The target is the Pvc16 N-terminal domain-containing protein from Paenibacillaceae: MADYSIVTDIGLSLVKVLREELVPELIAHADGVGLAHPGDKGDMNLSLYLYEIKENTDFRSSDLIDQGDKMRYPSIALDLSYLITAHSASDVLTRAIDEQRIMGKMMQVLHDHNILRGEDLVGSLAGTNGAYRIVKEEIPLETAISLFPNLPYKLSLSYKLGPVYLDSTRTKSVSRVRERHLKVEQS
The binder is a nanobody, numbered sequentially from its first residue, and the starting design is the first baseline: QVQLVESGGGLVQAGGSLRLSCVVSGSVFSSYTLGWYRQAPGKQRELVAAIKRRGSTYYVDSVKGRFTISKDNAKKTVYLQMNSLKPEDTADYFCNLMNYLDPDFDVWGQGTQVTVSS

The two are predicted to dock like this:
Amino acid sequence: MADYSIVTDIGLSLVKVLREELVPELIAHADGVGLAHPGDKGDMNLSLYLYEIKENTDFRSSDLIDQGDKMRYPSIALDLSYLITAHSASDVLTRAIDEQRIMGKMMQVLHDHNILRGEDLVGSLAGTNGAYRIVKEEIPLETAISLFPNLPYKLSLSYKLGPVYLDSTRTKSVSRVRERHLKVEQS
Amino acid sequence: QVQLVESGGGLVQAGGSLRLSCVVSGSVFSSYTLGWYRQAPGKQRELVAAIKRRGSTYYVDSVKGRFTISKDNAKKTVYLQMNSLKPEDTADYFCNLMNYLDPDFDVWGQGTQVTVSS
Repeated sequence: MADYSIVTDIGLSLVKVLREELVPELIAHADGVGLAHPGDKGDMNLSLYLYEIKENTDFRSSDLIDQGDKMRYPSIALDLSYLITAHSASDVLTRAIDEQRIMGKMMQVLHDHNILRGEDLVGSLAGTNGAYRIVKEEIPLETAISLFPNLPYKLSLSYKLGPVYLDSTRTKSVSRVRERHLKVEQS
Repeated sequence: QVQLVESGGGLVQAGGSLRLSCVVSGSVFSSYTLGWYRQAPGKQRELVAAIKRRGSTYYVDSVKGRFTISKDNAKKTVYLQMNSLKPEDTADYFCNLMNYLDPDFDVWGQGTQVTVSS
């Protein structure tokens, strides 16, 4: 079960896989791939922007989790959606070609490596047996454009990762008392 | 707590061969891409070759066909086989992780000197 850091650590695990496959062949340095809004990318050549978190109702559980003398409230199953955008500092003659090459390789990597698990995982997820599916998500072009307020739109692709389970910190004390005579005494 | 220890450098005649070794301590060996870098006097450190955790390799153009990177997961060792050496290959050679997640990850060994005489 995962603490609140799972949201960050999923993003960093995705960054790790993309750095591994794109550096140095298409992106010169590892810090050229990172978590950022495409308008705040700095010197990055590939930005990954977590733009939406939705509850995944297919994996919802209402069952309390037995922890002995108390029960923990159920985890929330989440899907994390990332907008992925390539950037090039090349001159105008080669910039679009560079960006399209990066986006093409990125799509190939995530298609071929469509589950984050094992040695892909970092931070609090390292050494766990979690597995997080990567799915290319089709979003309306108007939605993609809306993620670039006051900025020119750039080709971007959306990927959904999940299910990701966020643990509750709430517990409920468990009384194992059966029916008592006190309940039937009216006074 | 990662340590990297390079070895195998030395003086060699042009056209000769050397094999560099790098022993990596800690649990990161199988989880990251390993790279060989070199730095000639007055030059910036440059990536020469890399081997990814799944076995695919990268080489800078100036060494393609002459250098071969490989690894032994059981020995936690990465190798650089350098054939057909040229005087311009003279440099200090270093192995390192291709720093994926730690922006301050700056774990470099002392390197191993390769000198190629003409």
Every structure and every verdict on binding below comes from computation, not from an experiment.

## Candidate 1: positions 30, 31 and 54

The changes are S to N at position 30, S to K at position 31 (both CDR1) and R to Y at position 54 (CDR2). In the baseline, S30 hydrogen-bonds to target E119, S31 makes a backbone hydrogen bond to K16, and R54 hydrogen-bonds to H113 and lies against it.

The verdict on this trio is much improved predicted binding, so it becomes the baseline. N30 now only grazes E119, while K31 rests against it. Y54 covers V17, E21, H113 and D120, with a hydrogen bond to D120. The broad tyrosine ring probably helps, though the three changes are not separated.

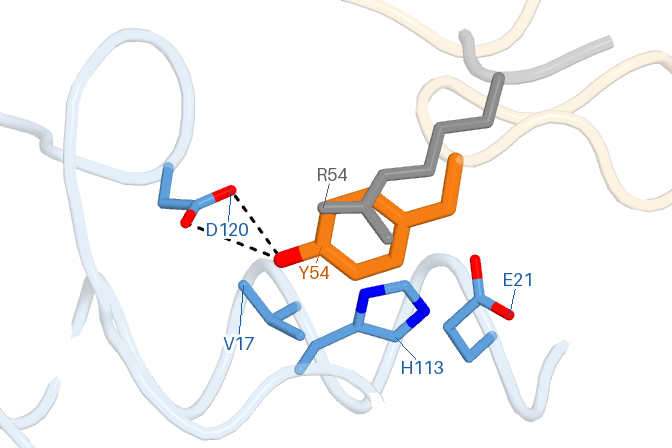
R to Y at position 54, with the old side chain in gray, the new one in orange and target residues V17, E21, H113 and D120 in blue. These views use one predicted model apiece and draw its polar contacts as dashes; the text goes by what most predictions agree on, which may be fewer bonds.

## Candidate 2: positions 54 and 56

Two CDR2 changes: Y to S at position 54 and S to I at position 56. Y54 has the four contacts just described, and S56 hydrogen-bonds to target E21.

The modelling suggests that this pair, versus the baseline, greatly loosens binding to the target. The baseline stays. No reliable placement of the new complex emerges, so there are no new contacts to read. A likely factor is that isoleucine's side chain cannot hydrogen-bond to E21 as serine's can.

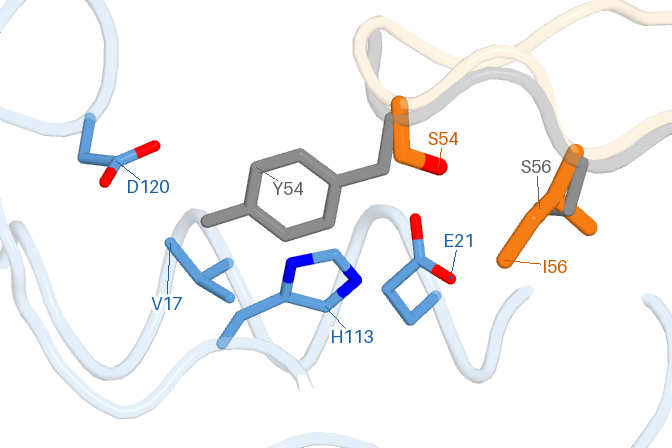
Y to S at position 54 and S to I at position 56, laid onto the earlier design's pose, near target V17, E21, H113 and D120.

## Candidate 3: positions 58 and 100

The changes are Y to E at position 58 (CDR2) and Y to F at position 100 (CDR3). Y58 lies against target P24 and E25. Y100 makes a backbone hydrogen bond to R19 and sits against R19, E20, V23 and A30.

When both are introduced into the baseline, predicted binding is severely weakened, and the baseline is kept. The model is too uncertain to show where either new residue goes. One plausible problem is charge: E58 would bring a negative side chain towards the target's own E25.

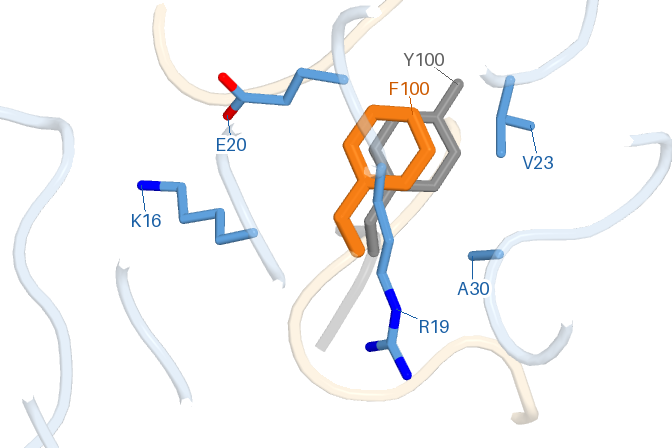
Y to F at position 100, with target residues K16, R19, E20, V23 and A30.

## Candidate 4: positions 53, 58 and 101

The changes are R to Y at position 53, Y to R at position 58 and L to V at position 101. R53 forms salt bridges with target E20 and D120 and hydrogen-bonds to the backbone of E119, despite having the like-charged K16 nearby. Y58 covers P24 and E25; L101, in CDR3, covers L12, K16 and V122.

What happens to predicted binding with this trio is that it drops sharply, so the baseline stands. The new interface cannot be read with any trust. Tyrosine at position 53 has no positive charge to offer E20 and D120, which may be part of the loss.

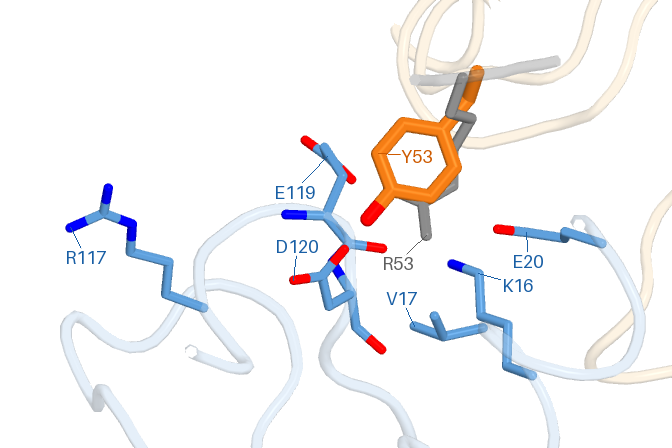
R to Y at position 53, laid onto the earlier design's pose, near target K16, V17, E20, R117, E119 and D120.

## Candidate 5: positions 33 and 54

The changes are T to L at position 33 (CDR1) and Y to F at position 54. T33 has only marginal contact with target E20, whereas Y54 has its wide contact and its hydrogen bond to D120.

Scored as a pair, these changes get a strongly detrimental predicted verdict, and the baseline remains. The prediction commits to no arrangement for the new complex. Phenylalanine keeps the ring but lacks the hydroxyl, so it cannot replace the hydrogen bond to D120; how much L33 adds to the loss is unknown.

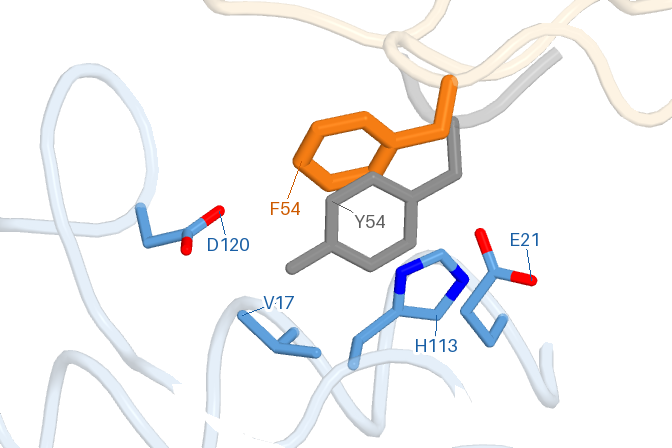
Y to F at position 54, laid onto the earlier design's pose, near target V17, E21, H113 and D120.

## Candidate 6: positions 53, 58 and 100

The changes are R to L at position 53, Y to E at position 58 and Y to F at position 100. The old residues are the charged R53 between target E20 and D120, Y58 on P24 and E25, and Y100 beside R19, E20, V23 and A30.

It seems that this candidate is predicted to bind the target far less strongly than the baseline, which is retained. Again there is no dependable new pose. Leucine cannot form R53's salt bridges, a likely cost, but the other two changes may matter as much.

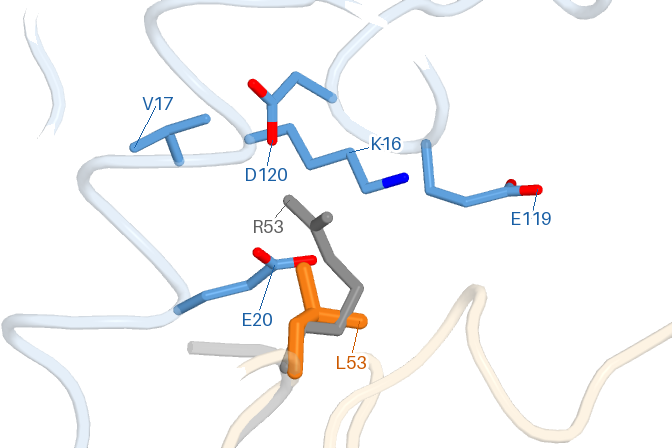
R to L at position 53, laid onto the earlier design's pose, near target K16, V17, E20, E119 and D120.

## Candidate 7: position 100

This is a single change, Y to M at position 100. Y100 makes its backbone hydrogen bond to target R19 and touches R19, E20, V23 and A30.

The verdict on Y to M at position 100 is improved predicted binding, and M100 joins the baseline. It keeps the backbone hydrogen bond and still lies against R19, E20 and V23, but gives up A30. The contacts alone do not explain the gain. They do show that an aromatic ring is not required here.

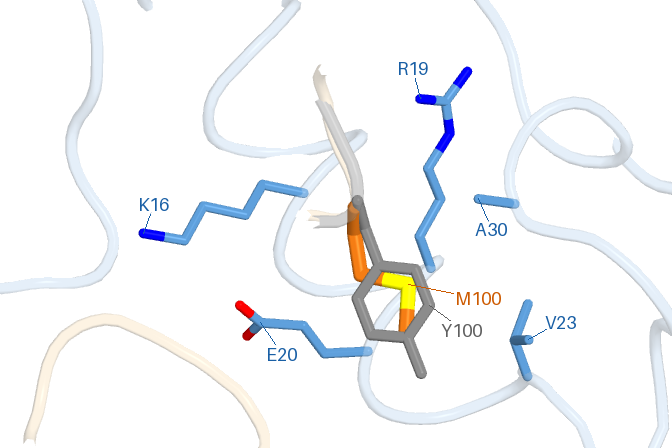
Y to M at position 100, with target residues K16, R19, E20, V23 and A30.

## Candidate 8: positions 54, 56 and 58

Three neighbouring CDR2 changes: Y to F at position 54, S to F at position 56 and Y to H at position 58. Y54 and S56 hydrogen-bond to target D120 and E21 respectively, and Y58 covers P24 and E25.

The modeled complex suggests that this trio, versus the baseline, greatly loosens binding to the target, so the baseline stays. The binder shifts: F54 and F56 have no lasting contact, and H58 keeps only E25. R53 gains a salt bridge with E119, and A50 and M98 now reach P24. Losing two polar partners probably outweighs these gains.

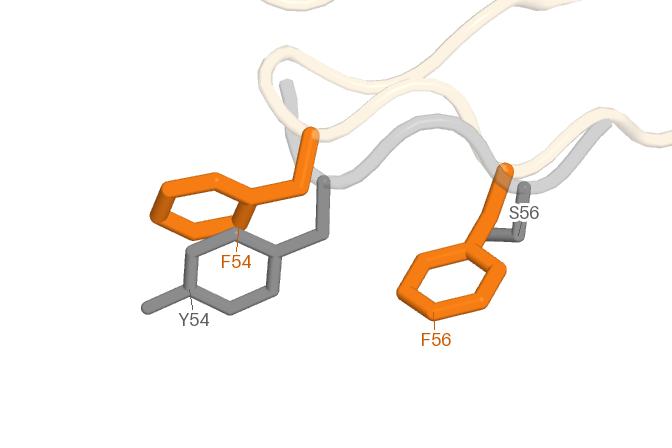
Y to F at position 54 and S to F at position 56, with the old binder laid onto the new pose and no target residue close enough to be drawn.

## Candidate 9: positions 33, 52 and 101

The changes are T to S at position 33, K to E at position 52 (CDR2) and L to F at position 101. T33 hardly meets the target. K52 hydrogen-bonds to the backbone of E20, E21 and V23 and forms a salt bridge with E25. L101 lies against K16 and V122.

When these are introduced into the baseline, predicted binding is severely weakened, and the baseline holds. No trustworthy contacts can be listed. K to E reverses the charge in a strongly acidic part of the target, so repulsion is a likely contributor.

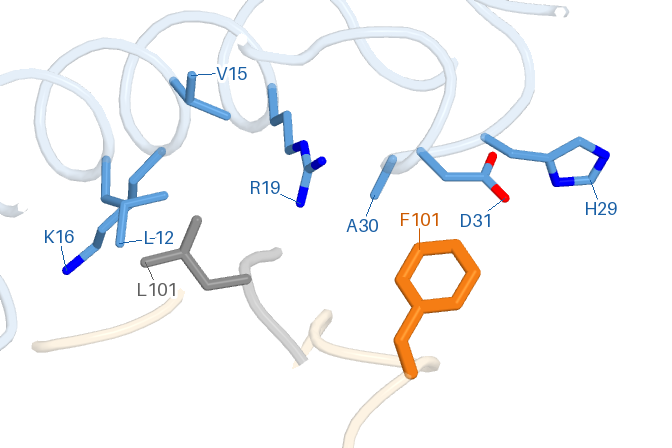
L to F at position 101, laid onto the earlier design's pose, near target L12, V15, K16, R19, H29, A30 and D31.

## Candidate 10: positions 53 and 54

The changes are R to K at position 53 and Y to F at position 54. R53 pairs with target E20 and D120, and Y54 hydrogen-bonds to D120.

What happens to predicted binding with this pair is that it goes down steeply; the baseline is unchanged. K53 keeps the salt bridge with E20 but not the one with D120, and F54 loses lasting contact. New contacts from A50, L101 and P103 do not compensate. Both changes weaken the link to D120, which may explain the result.

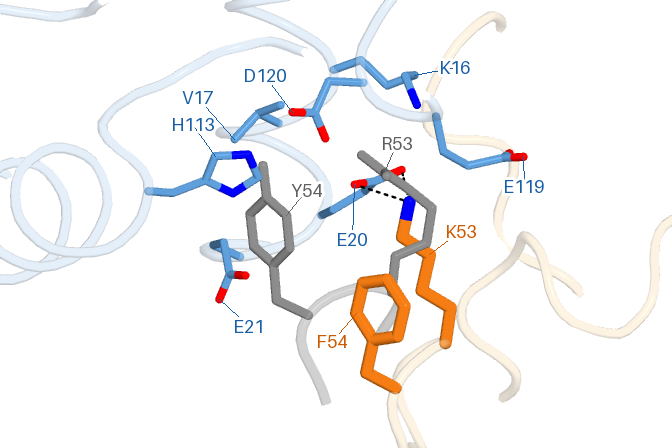
R to K at position 53 and Y to F at position 54, with target residues K16, V17, E20, E21, H113, E119 and D120.

## Candidate 11: position 101

This is a single change, L to Y at position 101. L101 rests on target K16 and V122.

Scored on its own, L to Y at position 101 gets a strongly detrimental predicted verdict, and L101 stays. Y101 itself is well engaged, touching L12 and V122 with a backbone hydrogen bond to R19. Elsewhere, however, Y54 loses V17, E21 and H113. The larger side chain may cost more at CDR2 than it earns locally.

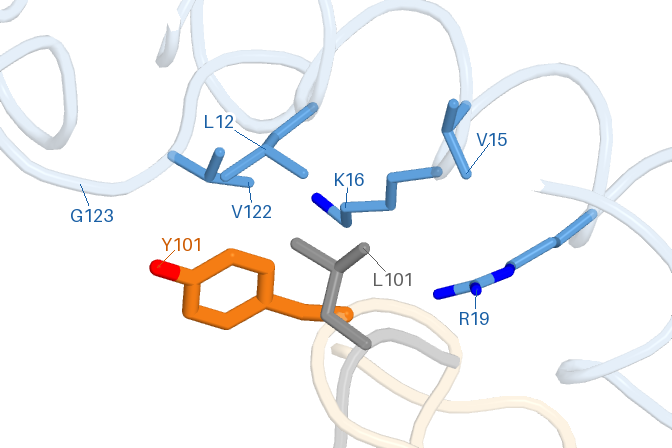
L to Y at position 101, with target residues L12, V15, K16, R19, V122 and G123.

## Candidate 12: positions 31 and 54

The changes are K to A at position 31 and Y to R at position 54. K31 lies against target E119, and Y54 spans V17, E21, H113 and D120.

It seems that this candidate is predicted to bind the target far less strongly than the baseline, which carries on. A31 has only faint contact with E20 and E119. R54 forms a salt bridge with D120 and hydrogen-bonds to H113, but no longer covers V17 or E21. Charge pairing apparently does not make up for the lost surface.

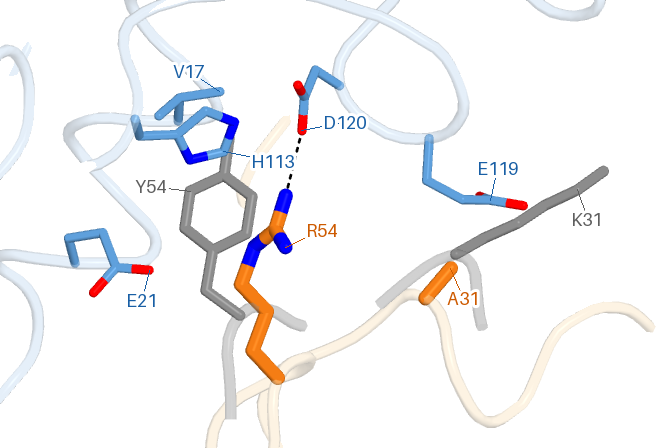
K to A at position 31 and Y to R at position 54, with target residues V17, E21, H113, E119 and D120.

## Candidate 13: positions 31, 54 and 101

The changes are K to S at position 31, Y to N at position 54 and L to I at position 101. The old contacts are K31 with target E119, Y54 with its four residues, and L101 with K16 and V122.

The verdict on this trio is reduced predicted binding, a plain loss, so the baseline remains. I101 keeps L101's contacts and adds a backbone hydrogen bond to R19, but S31 and N54 hold nothing steadily. Smaller side chains at positions 31 and 54 probably leave too little contact.

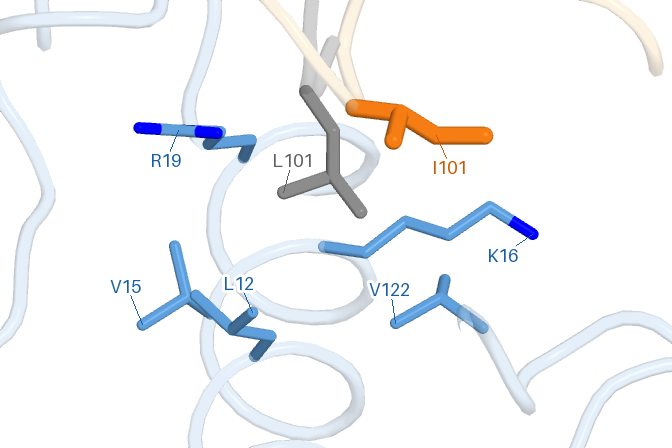
L to I at position 101, with target residues L12, V15, K16, R19 and V122.

## Candidate 14: positions 52, 54 and 58

Three CDR2 changes: K to S at position 52, Y to N at position 54 and Y to M at position 58. Between them, the old residues reach target E20, E21, V23 and E25 (K52), V17, E21, H113 and D120 (Y54), and P24 and E25 (Y58).

The modelling suggests that this trio, versus the baseline, greatly loosens binding to the target. The baseline stays, and the new pose is left unresolved. Serine has no charge to pair with E25, one likely loss among several.

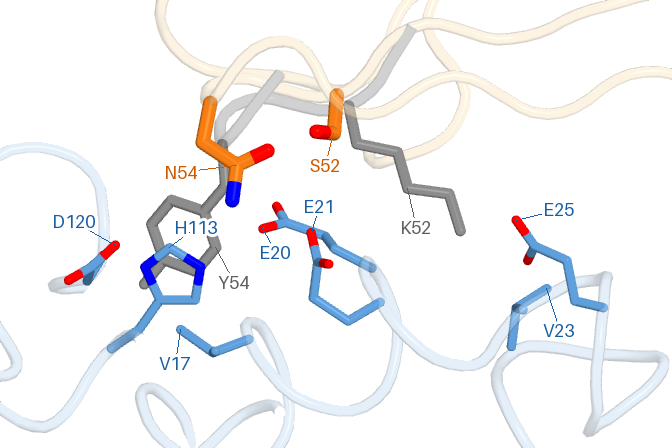
K to S at position 52 and Y to N at position 54, laid onto the earlier design's pose, near target V17, E20, E21, V23, E25, H113 and D120.

## Candidate 15: positions 34, 98 and 101

The changes are L to Y at position 34 (CDR1), M to K at position 98 (CDR3) and L to Y at position 101. Neither L34 nor M98 has steady contact with the target; L101 lies against K16 and V122.

When the three are introduced into the baseline, predicted binding is improved, and they are carried forward. Y101 touches L12, K16 and V122, while K31 lets go of E119. Y34 and K98 still make no steady contact, so the contacts do not show why Y101 fares better here than alone.

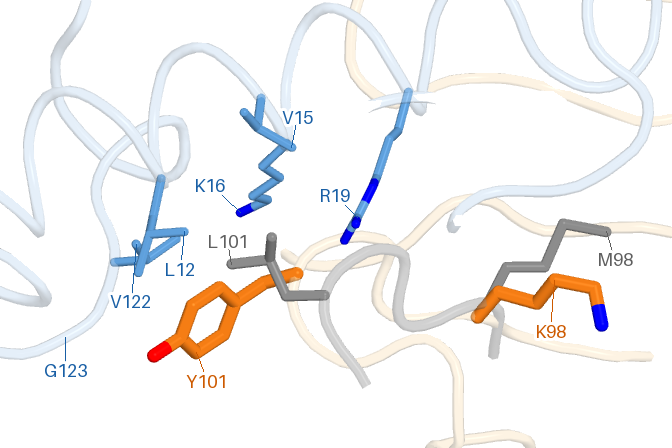
L to Y at position 101 and M to K at position 98, with target residues L12, V15, K16, R19, V122 and G123.

## Candidate 16: positions 99 and 103

Two CDR3 changes: N to D at position 99 and P to L at position 103. N99 has slight contact with target K16, and P103 rests on A30.

What happens to predicted binding with this pair is that it goes up, and both changes are kept. D99 still has only slight contact with K16, while L103 now covers R19, A30 and D31. The larger nonpolar side chain plausibly helps, though D99 may contribute too.

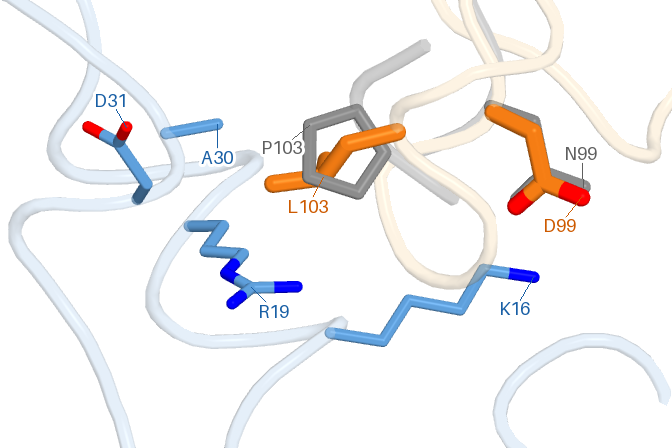
P to L at position 103 and N to D at position 99, with target residues K16, R19, A30 and D31.

## What this target wants from a binder

That last candidate is the best design overall, predicted to bind far more strongly than the start: QVQLVESGGGLVQAGGSLRLSCVVSGSVFNKYTYGWYRQAPGKQRELVAAIKRYGSTYYVDSVKGRFTISKDNAKKTVYLQMNSLKPEDTADYFCNLKDMYDLDFDVWGQGTQVTVSS

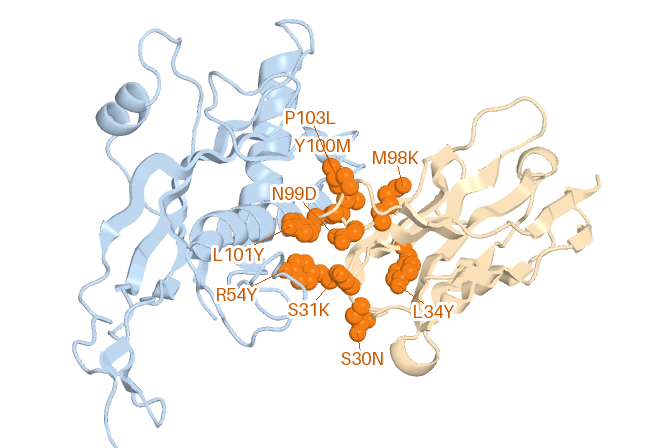
The whole final complex, with the target in pale blue, the binder in pale orange and the side chains that differ from the start as orange spheres.

The predictions favor a positively charged CDR2 against the target's acidic residues. K52 serves E20, E21 and V23, and R53 bridges E20 and D120. No replacement tried at either position does well, not even lysine at position 53, though all came with other changes.

They also favor tyrosine at position 54, for ring and hydroxyl together: S, F, R and N all appear in losing candidates, again never alone. Y58, on P24 and E25, and the small, polar S56, bonded to E21, look worth keeping on similar evidence.

In CDR3, methionine at position 100 is the clearest lesson, because it was tested alone. Leucine at position 103 looks useful beside R19, A30 and D31, but arrived with D99. Tyrosine at position 101 depends on its surroundings: it loses alone and wins alongside Y34 and K98.

What to avoid, on these predictions, is acidic side chains at positions 52 and 58, which face target glutamates, and small or purely nonpolar replacements at positions 53 and 54.